Our starting design is an 88-residue minibinder, three helices and a short strand, set against the protein component of bacterial ribonuclease P.

Here is the target: MKQFGLSKKERIKSKKDFDFVFSNGEYIFSPNKTFKAVFYIKKETEEAVLQAAFAVSKKSGIAVWRNRVKRLMRESFRLNKNILLPLIVDKKALVQIIFSSNSISFKSNKKIFLKDVMPQIVDIMNQIKEKI

And here is the starting binder: SEEEMRELLELLKKYKNAFNFLAKDDEEEGEKSEEEKALEKEAKRMKKEEDAALLELEAKILAGEINKEQLSDEFYDIFPKFMDVDTQ

The two are predicted to dock like this:
């Protein structure tokens, strides 16, 4: 649901959406380095924007496993957007984030659960919040 | 022009930095079974393909065969070949 000048577009889907992140993004890791992110922040924009994408290297596992990891990252972000949204709206910021798996794979983490992923994603979001 | 070529090389460098960061898997140290050696070989093959694709973009810039829009289009065609991205 939208709130106060927040863009409808919450996902990084197109080439144009990726340009800021790929050309100017900053790099961070989650605390145990199982996840990482590239993110871009622009302050005092025309419109407050929060966009995310969720990426998994094709080398890390089979498609079913990769889709599960992407879904867990997406759910972790979706359930915790309030970490970022109030500040993004208040500062009228554009924030774009690409979350990615890092040191996990289908072999080492065949079973992975939301409890394994959410704390890492939340920590990444808190690190980004500190930069807004 | 030489200025345009320099700008394109710098933009490609930024794309490569972000791509390599996202695509990099930390290699696990420790035991390597025969299955792990096979998987590592496949991962190295894919890394080689990633590097070759990006090098081809650089060659097009140096040959004056590509503009900014075309560079962006080709990069975003390359990225999803190696990264599984949630676009929906």
């Amino acid at each position: 649901m939208k709130q106060f000048g927040l863009s409808k577009k919450e996902r990084i889907k197109s080439k144009k959406d990726f340009d800021f992140v790929f050309s100017n993004g900053e790099y961070i890791f989650s605390p145990n380095k199982t996840f990482k992110a590239v993110f871009y922040i622009k302050k005092e924009t025309e419109e407050a924007v929060l966009q995310a994408a969720f990426a998994v290297s094709k080398k890390s596992g089979i498609a079913v496993w990769r889709n599960r990891v992407k879904r867990l990252m997406r759910e972790s972000f979706r359930l915790n957007k309030n970490i970022l949204l109030p500040l993004i709206v208040d500062k009228k910021a554009l924030v774009q984030i690409i979350f990615s798996s890092n040191s996990i794979s289908f072999k080492s983490n065949k079973k992975i659960f939301l409890k394994d992923v959410m704390p890492q994603i939340v920590d990444i979001m808190n690190q980004i919040k500190e930069k807004i | 022009s030489e200025e345009e070529m320099r700008e394109l090389l710098e933009l490609l460098k930024k794309y490569k930095n972000a791509f390599n960061f996202l695509a990099k898997d930390d290699e696990e140290e420790g035991e390597k079974s025969e299955e792990e050696k096979a998987l590592e070989k496949e991962a190295k093959r894919m890394k080689k393909e990633e590097d070759a694709a990006l090098l081809e973009l650089e060659a097009k810039i140096l040959a004056g065969e590509i503009n900014k829009e075309q560079l962006s289009d080709e990069f975003y065609d390359i990225f999803p070949k190696f990264m599984d991205v949630d676009t929906q």

The binder's first and third helices gather around the target's Phe22, while its second passes Lys58 and Lys59. Its strand pairs with the target's backbone at Phe54 and Val56. Every structure here is modelled, and computation, not experiment, decides whether a mutation strengthens, weakens or preserves binding. Each candidate is built on the running best, initially this design.

## Candidate 1

We begin with D73Q, D84R and D86Y, which together score far below the start. All three binder aspartates originally form salt bridges with the target: Asp73 with Lys15, Asp84 with Arg66 and Lys70, and Asp86 with Arg74. Without them, the binder has no reliable placement. Lost charge pairing is a plausible cause, but we cannot single out one mutation.

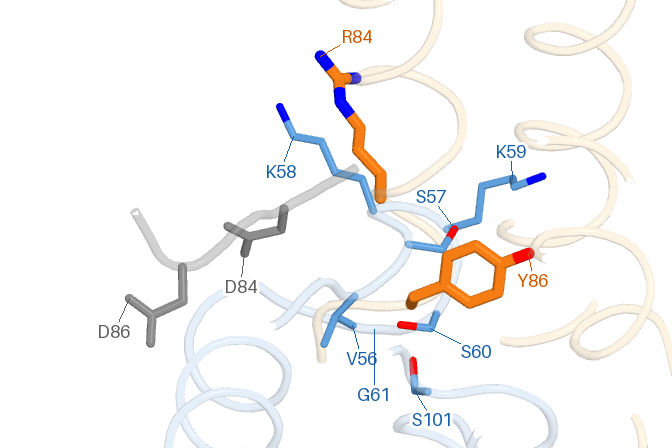
D84R and D86Y are overlaid on the earlier pose, with old side chains gray, new ones orange, and target residues Val56 through Gly61 and Ser101 blue. Throughout, dashed lines are the polar contacts of just the one model drawn; the description keeps to bonds found in a majority of the models.

## Candidate 2

D84L alone is predicted to impair binding severely. Leucine is roughly aspartate's size but cannot pair with the target's Arg66 and Lys70, and the binder's position becomes uncertain. This suggests that the negative charge matters.

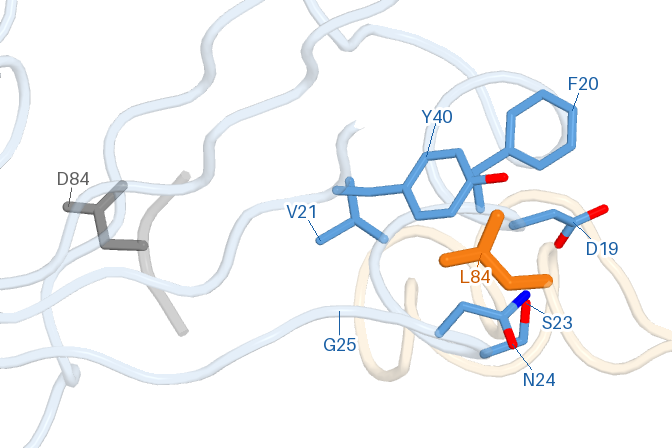
D84L is overlaid on the earlier pose, with target residues including Asp19, Phe20 and Ser23.

## Candidate 3

A43E, E69V and D84E together underperform badly in silico. No dependable complex emerges. Glutamate keeps the charge at binder position 84, so its extra length may spoil the fit. But Ala43, against the target's Lys59, and Glu69, grazing Lys15, change too, leaving the cause open.

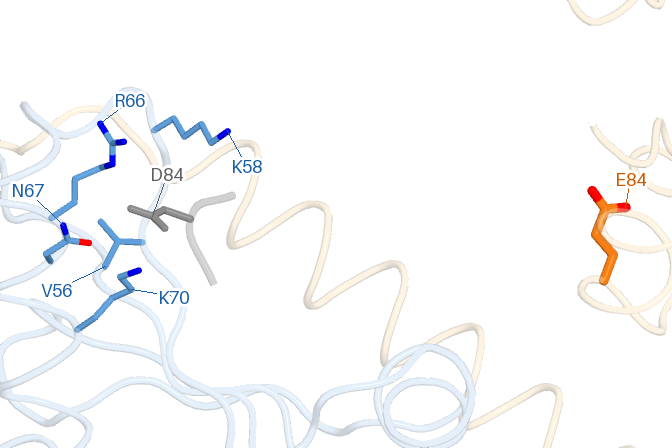
D84E is overlaid on the earlier pose, with target Val56, Lys58, Arg66, Asn67 and Lys70.

## Candidate 4

Next is D84W, which scores far below the running best. A bulky, neutral ring replaces the carboxylate that pairs with the target's Arg66 and Lys70, and again we get no trustworthy arrangement.

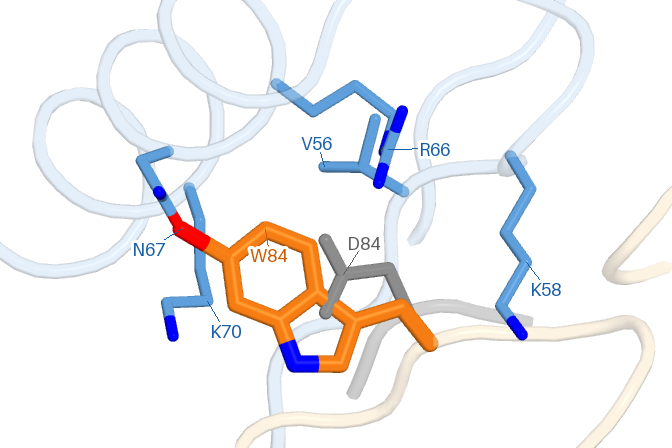
D84W is shown with target Val56, Lys58, Arg66, Asn67 and Lys70.

## Candidate 5

With A43V, predicted binding is essentially unchanged. Valine rests against the target's Lys59 just as alanine does, so there seems to be room for a little more bulk but no reward. We keep alanine.

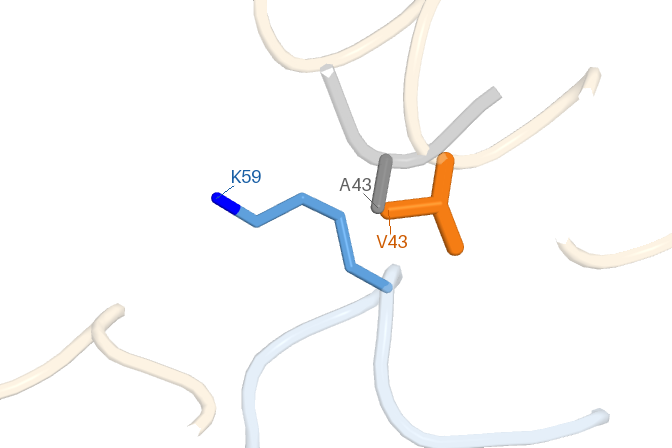
A43V is shown with target Lys59.

## Candidate 6

D84K is expected to hurt greatly. Lysine would bring a positive charge to the target's Arg66 and Lys70, and the binder cannot be placed with confidence. Aliphatic, aromatic and basic replacements have now each fared poorly on their own, which points to the missing salt bridges as the common cause.

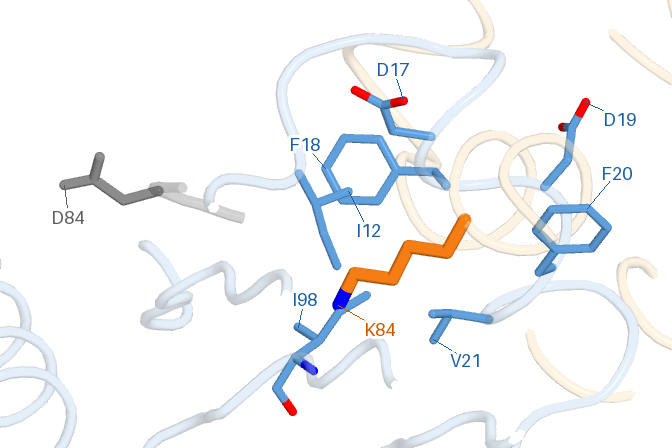
D84K is overlaid on the earlier pose, with target residues including Asp17, Phe18 and Asp19.

## Candidate 7

D25V scores far above the start and becomes the running best. In this binder loop, aspartate only brushes the target, whereas valine settles against Lys59 and Ser60. Nearby, the binder's Ala23 gains backbone hydrogen bonds to the target's Ser57 and Lys59. Remember that lysine has a long hydrocarbon stem: valine may suit that surface and let the loop sit closer.

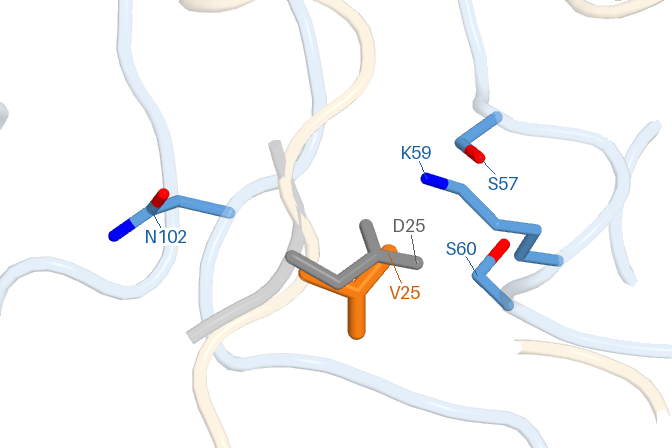
D25V is shown with target Ser57, Lys59, Ser60 and Asn102.

## Candidate 8

The combination A18G, E28R and K81M is predicted to impair binding sharply. Beforehand, the binder's Ala18 touches target Phe22, Glu28 skims Ser108, and Lys81 makes a backbone hydrogen bond to Lys58. Afterward, the pose is too uncertain to read. Glycine may loosen the helix, and arginine may be unwelcome on this basic target, but the effects are inseparable.

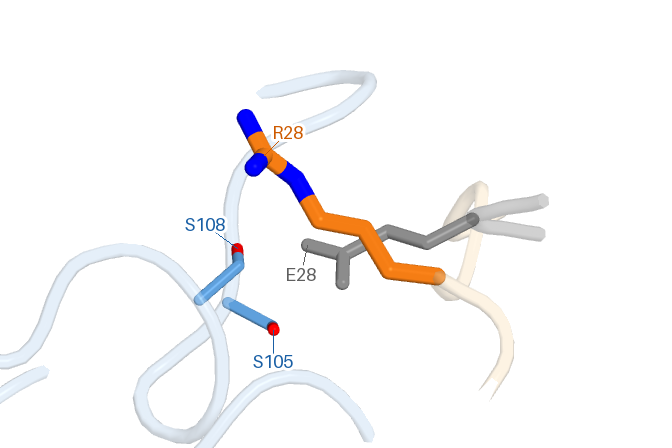
E28R is shown with target Ser105 and Ser108.

## Candidate 9

S72A outperforms the running best in silico, and we carry it forward. Serine hardly reaches the target's Asp19, and alanine makes no lasting contact, so local contacts don't explain the gain. Alanine may stabilize the third helix. Elsewhere, the binder's Leu39 now meets the target's Phe106.

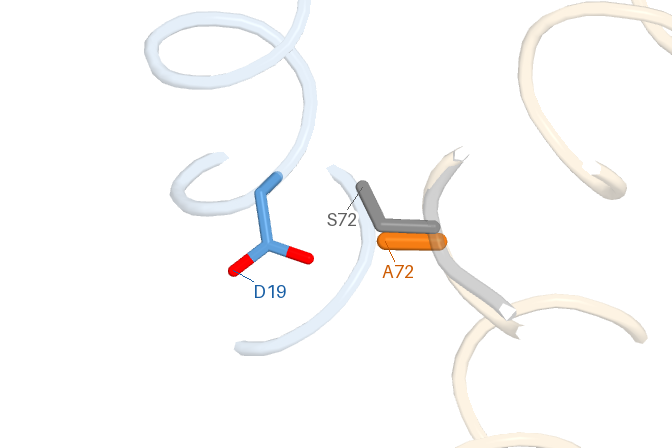
S72A is shown with target Asp19.

## Candidate 10

Together, A18F, E50Y and F82W score far below the running best. The binder's new Phe18 reaches target Val21, Val38 and Ile98, and Trp82 preserves the backbone bond to Lys58. Tyr50, however, gives up a salt bridge to target Lys59, and binder Leu22 and Ala23 lose backbone bonds to Ser100 and Lys59. The added hydrophobic contact apparently cannot compensate, though no single mutation can be blamed.

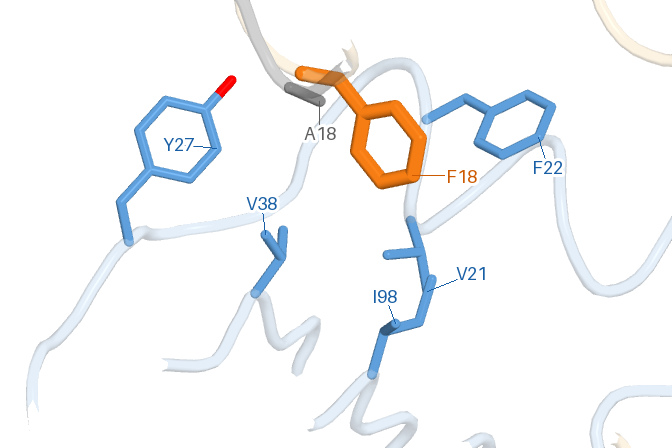
A18F is shown with target Val21, Phe22, Tyr27, Val38 and Ile98.

## Candidate 11

E36D scores level with the running best and is set aside. The shorter acid still lies against the target's Lys107. The binder's Glu27 gains a salt bridge to that same lysine, without evident benefit.

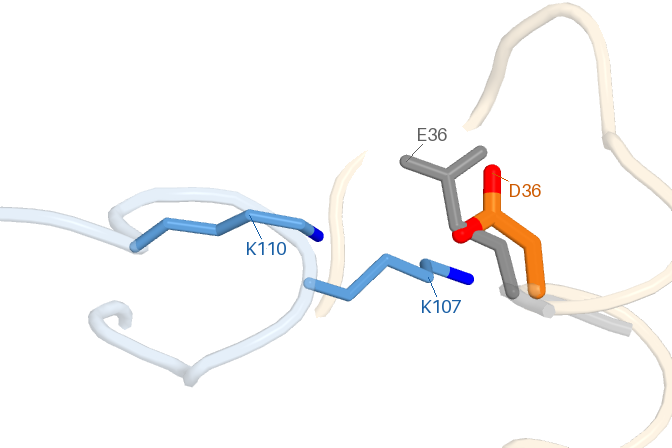
E36D is shown with target Lys107 and Lys110.

## Candidate 12

K68R is expected neither to help nor to hurt. Lysine has no stable partner on the target, while arginine forms a salt bridge with Asp19. Perhaps that pairing only repays the cost of shedding water. Lysine stays.

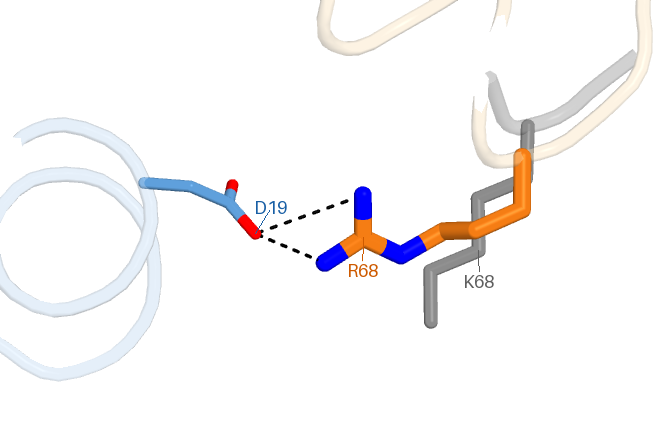
K68R is shown with target Asp19.

## Candidate 13

For Y76F, the prediction is again about even, and we retain tyrosine. Its hydrogen bonds to the target's Phe18 and Asp19 disappear in the mutant, but the ring still lies among Lys15, Phe18, Asp19 and Phe22. The hydroxyl appears dispensable.

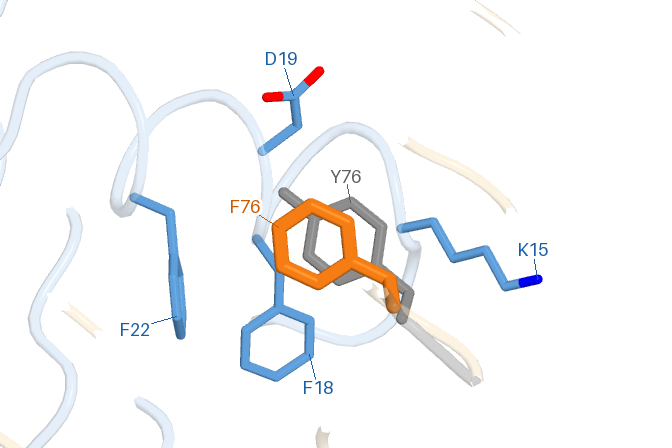
Y76F is shown with target Lys15, Phe18, Asp19 and Phe22.

## Candidate 14

V85W underperforms in silico and is dropped. Valine, on the binder's strand, makes only glancing contact; tryptophan presses against the target's Phe18, Ala53 and Ala55. Meanwhile, the binder's Tyr76 loses its packing against target Asp19 and Phe22. The large ring may crowd the neighboring helix.

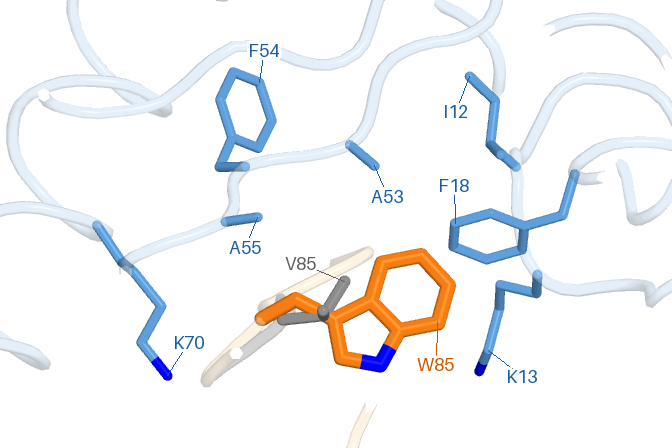
V85W is shown with target residues including Phe18, Ala53, Phe54 and Ala55.

## Candidate 15

D26P, M46L and P80M are jointly predicted to improve binding, and all three enter the running best. Pro26 keeps the contact with target Ser103, and Leu46 those with Lys58 and Lys59. Met80 trades a backbone hydrogen bond to target Lys58 for packing against Phe18.

Proline may stiffen the loop, and methionine may cover the aromatic patch better, but the credit belongs to the set. Notice that the binder's Tyr76 loses the same packing as with V85W, so that loss alone cannot explain the earlier result.

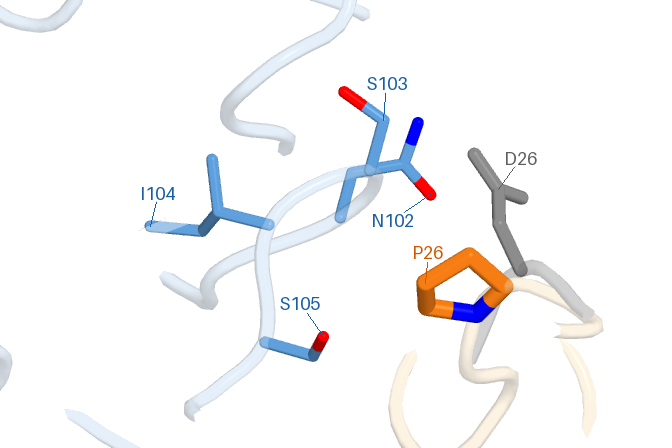
D26P is shown with target Asn102, Ser103, Ile104 and Ser105.

## Candidate 16

K13E, K24Y and T87A roughly tie with the running best and are not kept. Tyr24 leans on the target's Asn102, where lysine made a backbone hydrogen bond to Lys36, possibly an even exchange. Binder positions 13 and 87 have little or no target contact before or after.

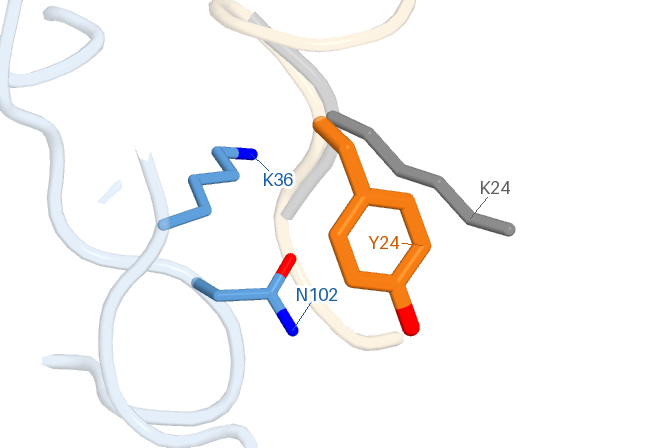
K24Y is shown with target Lys36 and Asn102.

## Candidate 17

D73Q by itself leaves predicted binding about where it was, so aspartate stays. By now Asp73 only grazes the target's Lys15; glutamine touches it and forms a hydrogen bond. This hints that the strand mutations drove the loss in candidate 1, although the surrounding design has since changed.

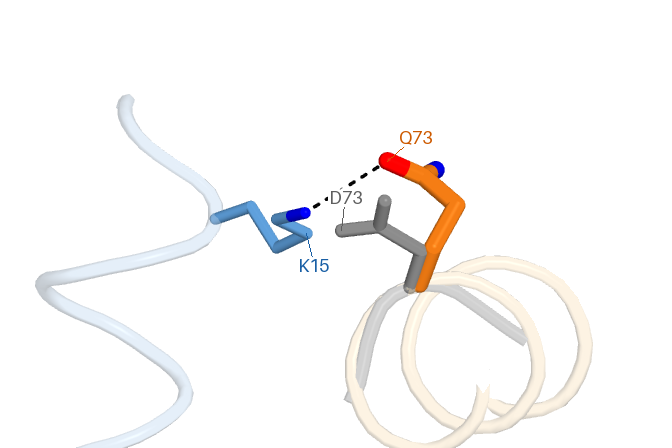
D73Q is shown with target Lys15.

## What the target wants

The overall best is candidate 15, which carries D25V, D26P, M46L, S72A and P80M. It scores far above the start, and its interface is confidently predicted.

Here is its sequence: SEEEMRELLELLKKYKNAFNFLAKVPEEEGEKSEEEKALEKEAKRLKKEEDAALLELEAKILAGEINKEQLADEFYDIFMKFMDVDTQ

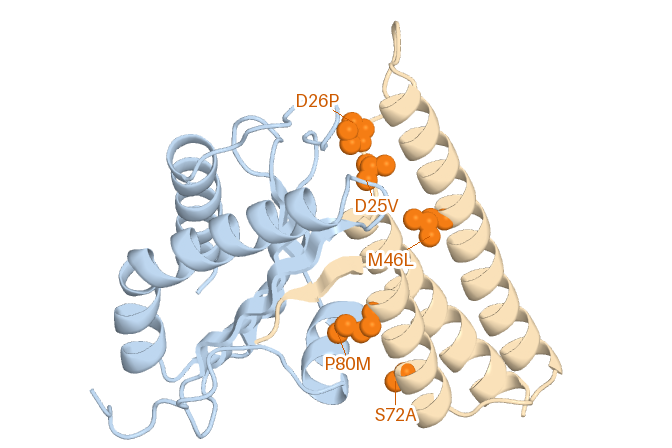
The whole final complex has the target pale blue, the binder pale orange, and side chains that differ from the start as orange spheres.

So what do the predictions favor? First, a binder strand that pairs with the target's Phe54 and Val56 and offers acids to the adjoining basic helix. Asp84, bridging to target Arg66 and Lys70, is the clearest requirement. Asp86 pairs with target Arg74, though it is never changed alone.

Second, they favor hydrophobic cover for the target's Phe18, Phe22 and Tyr27. Binder residues Tyr15, Ala18, Phe21, Phe75, Phe79 and Met80 supply it, along with either tyrosine or phenylalanine at 76.

Third, they favor compact, nonpolar valine at binder position 25, against the target's Lys59 and Ser60, while binder Glu50 meets that lysine's charge. Alanine at 72 is also preferred, as are Pro26, Leu46 and Met80 as a group.

The predictions argue against replacing the binder's Asp84 or putting tryptophan at 85, and, less directly, against glycine or a large ring at 18. Extra polar contacts from binder positions 68 and 73 bring no expected gain.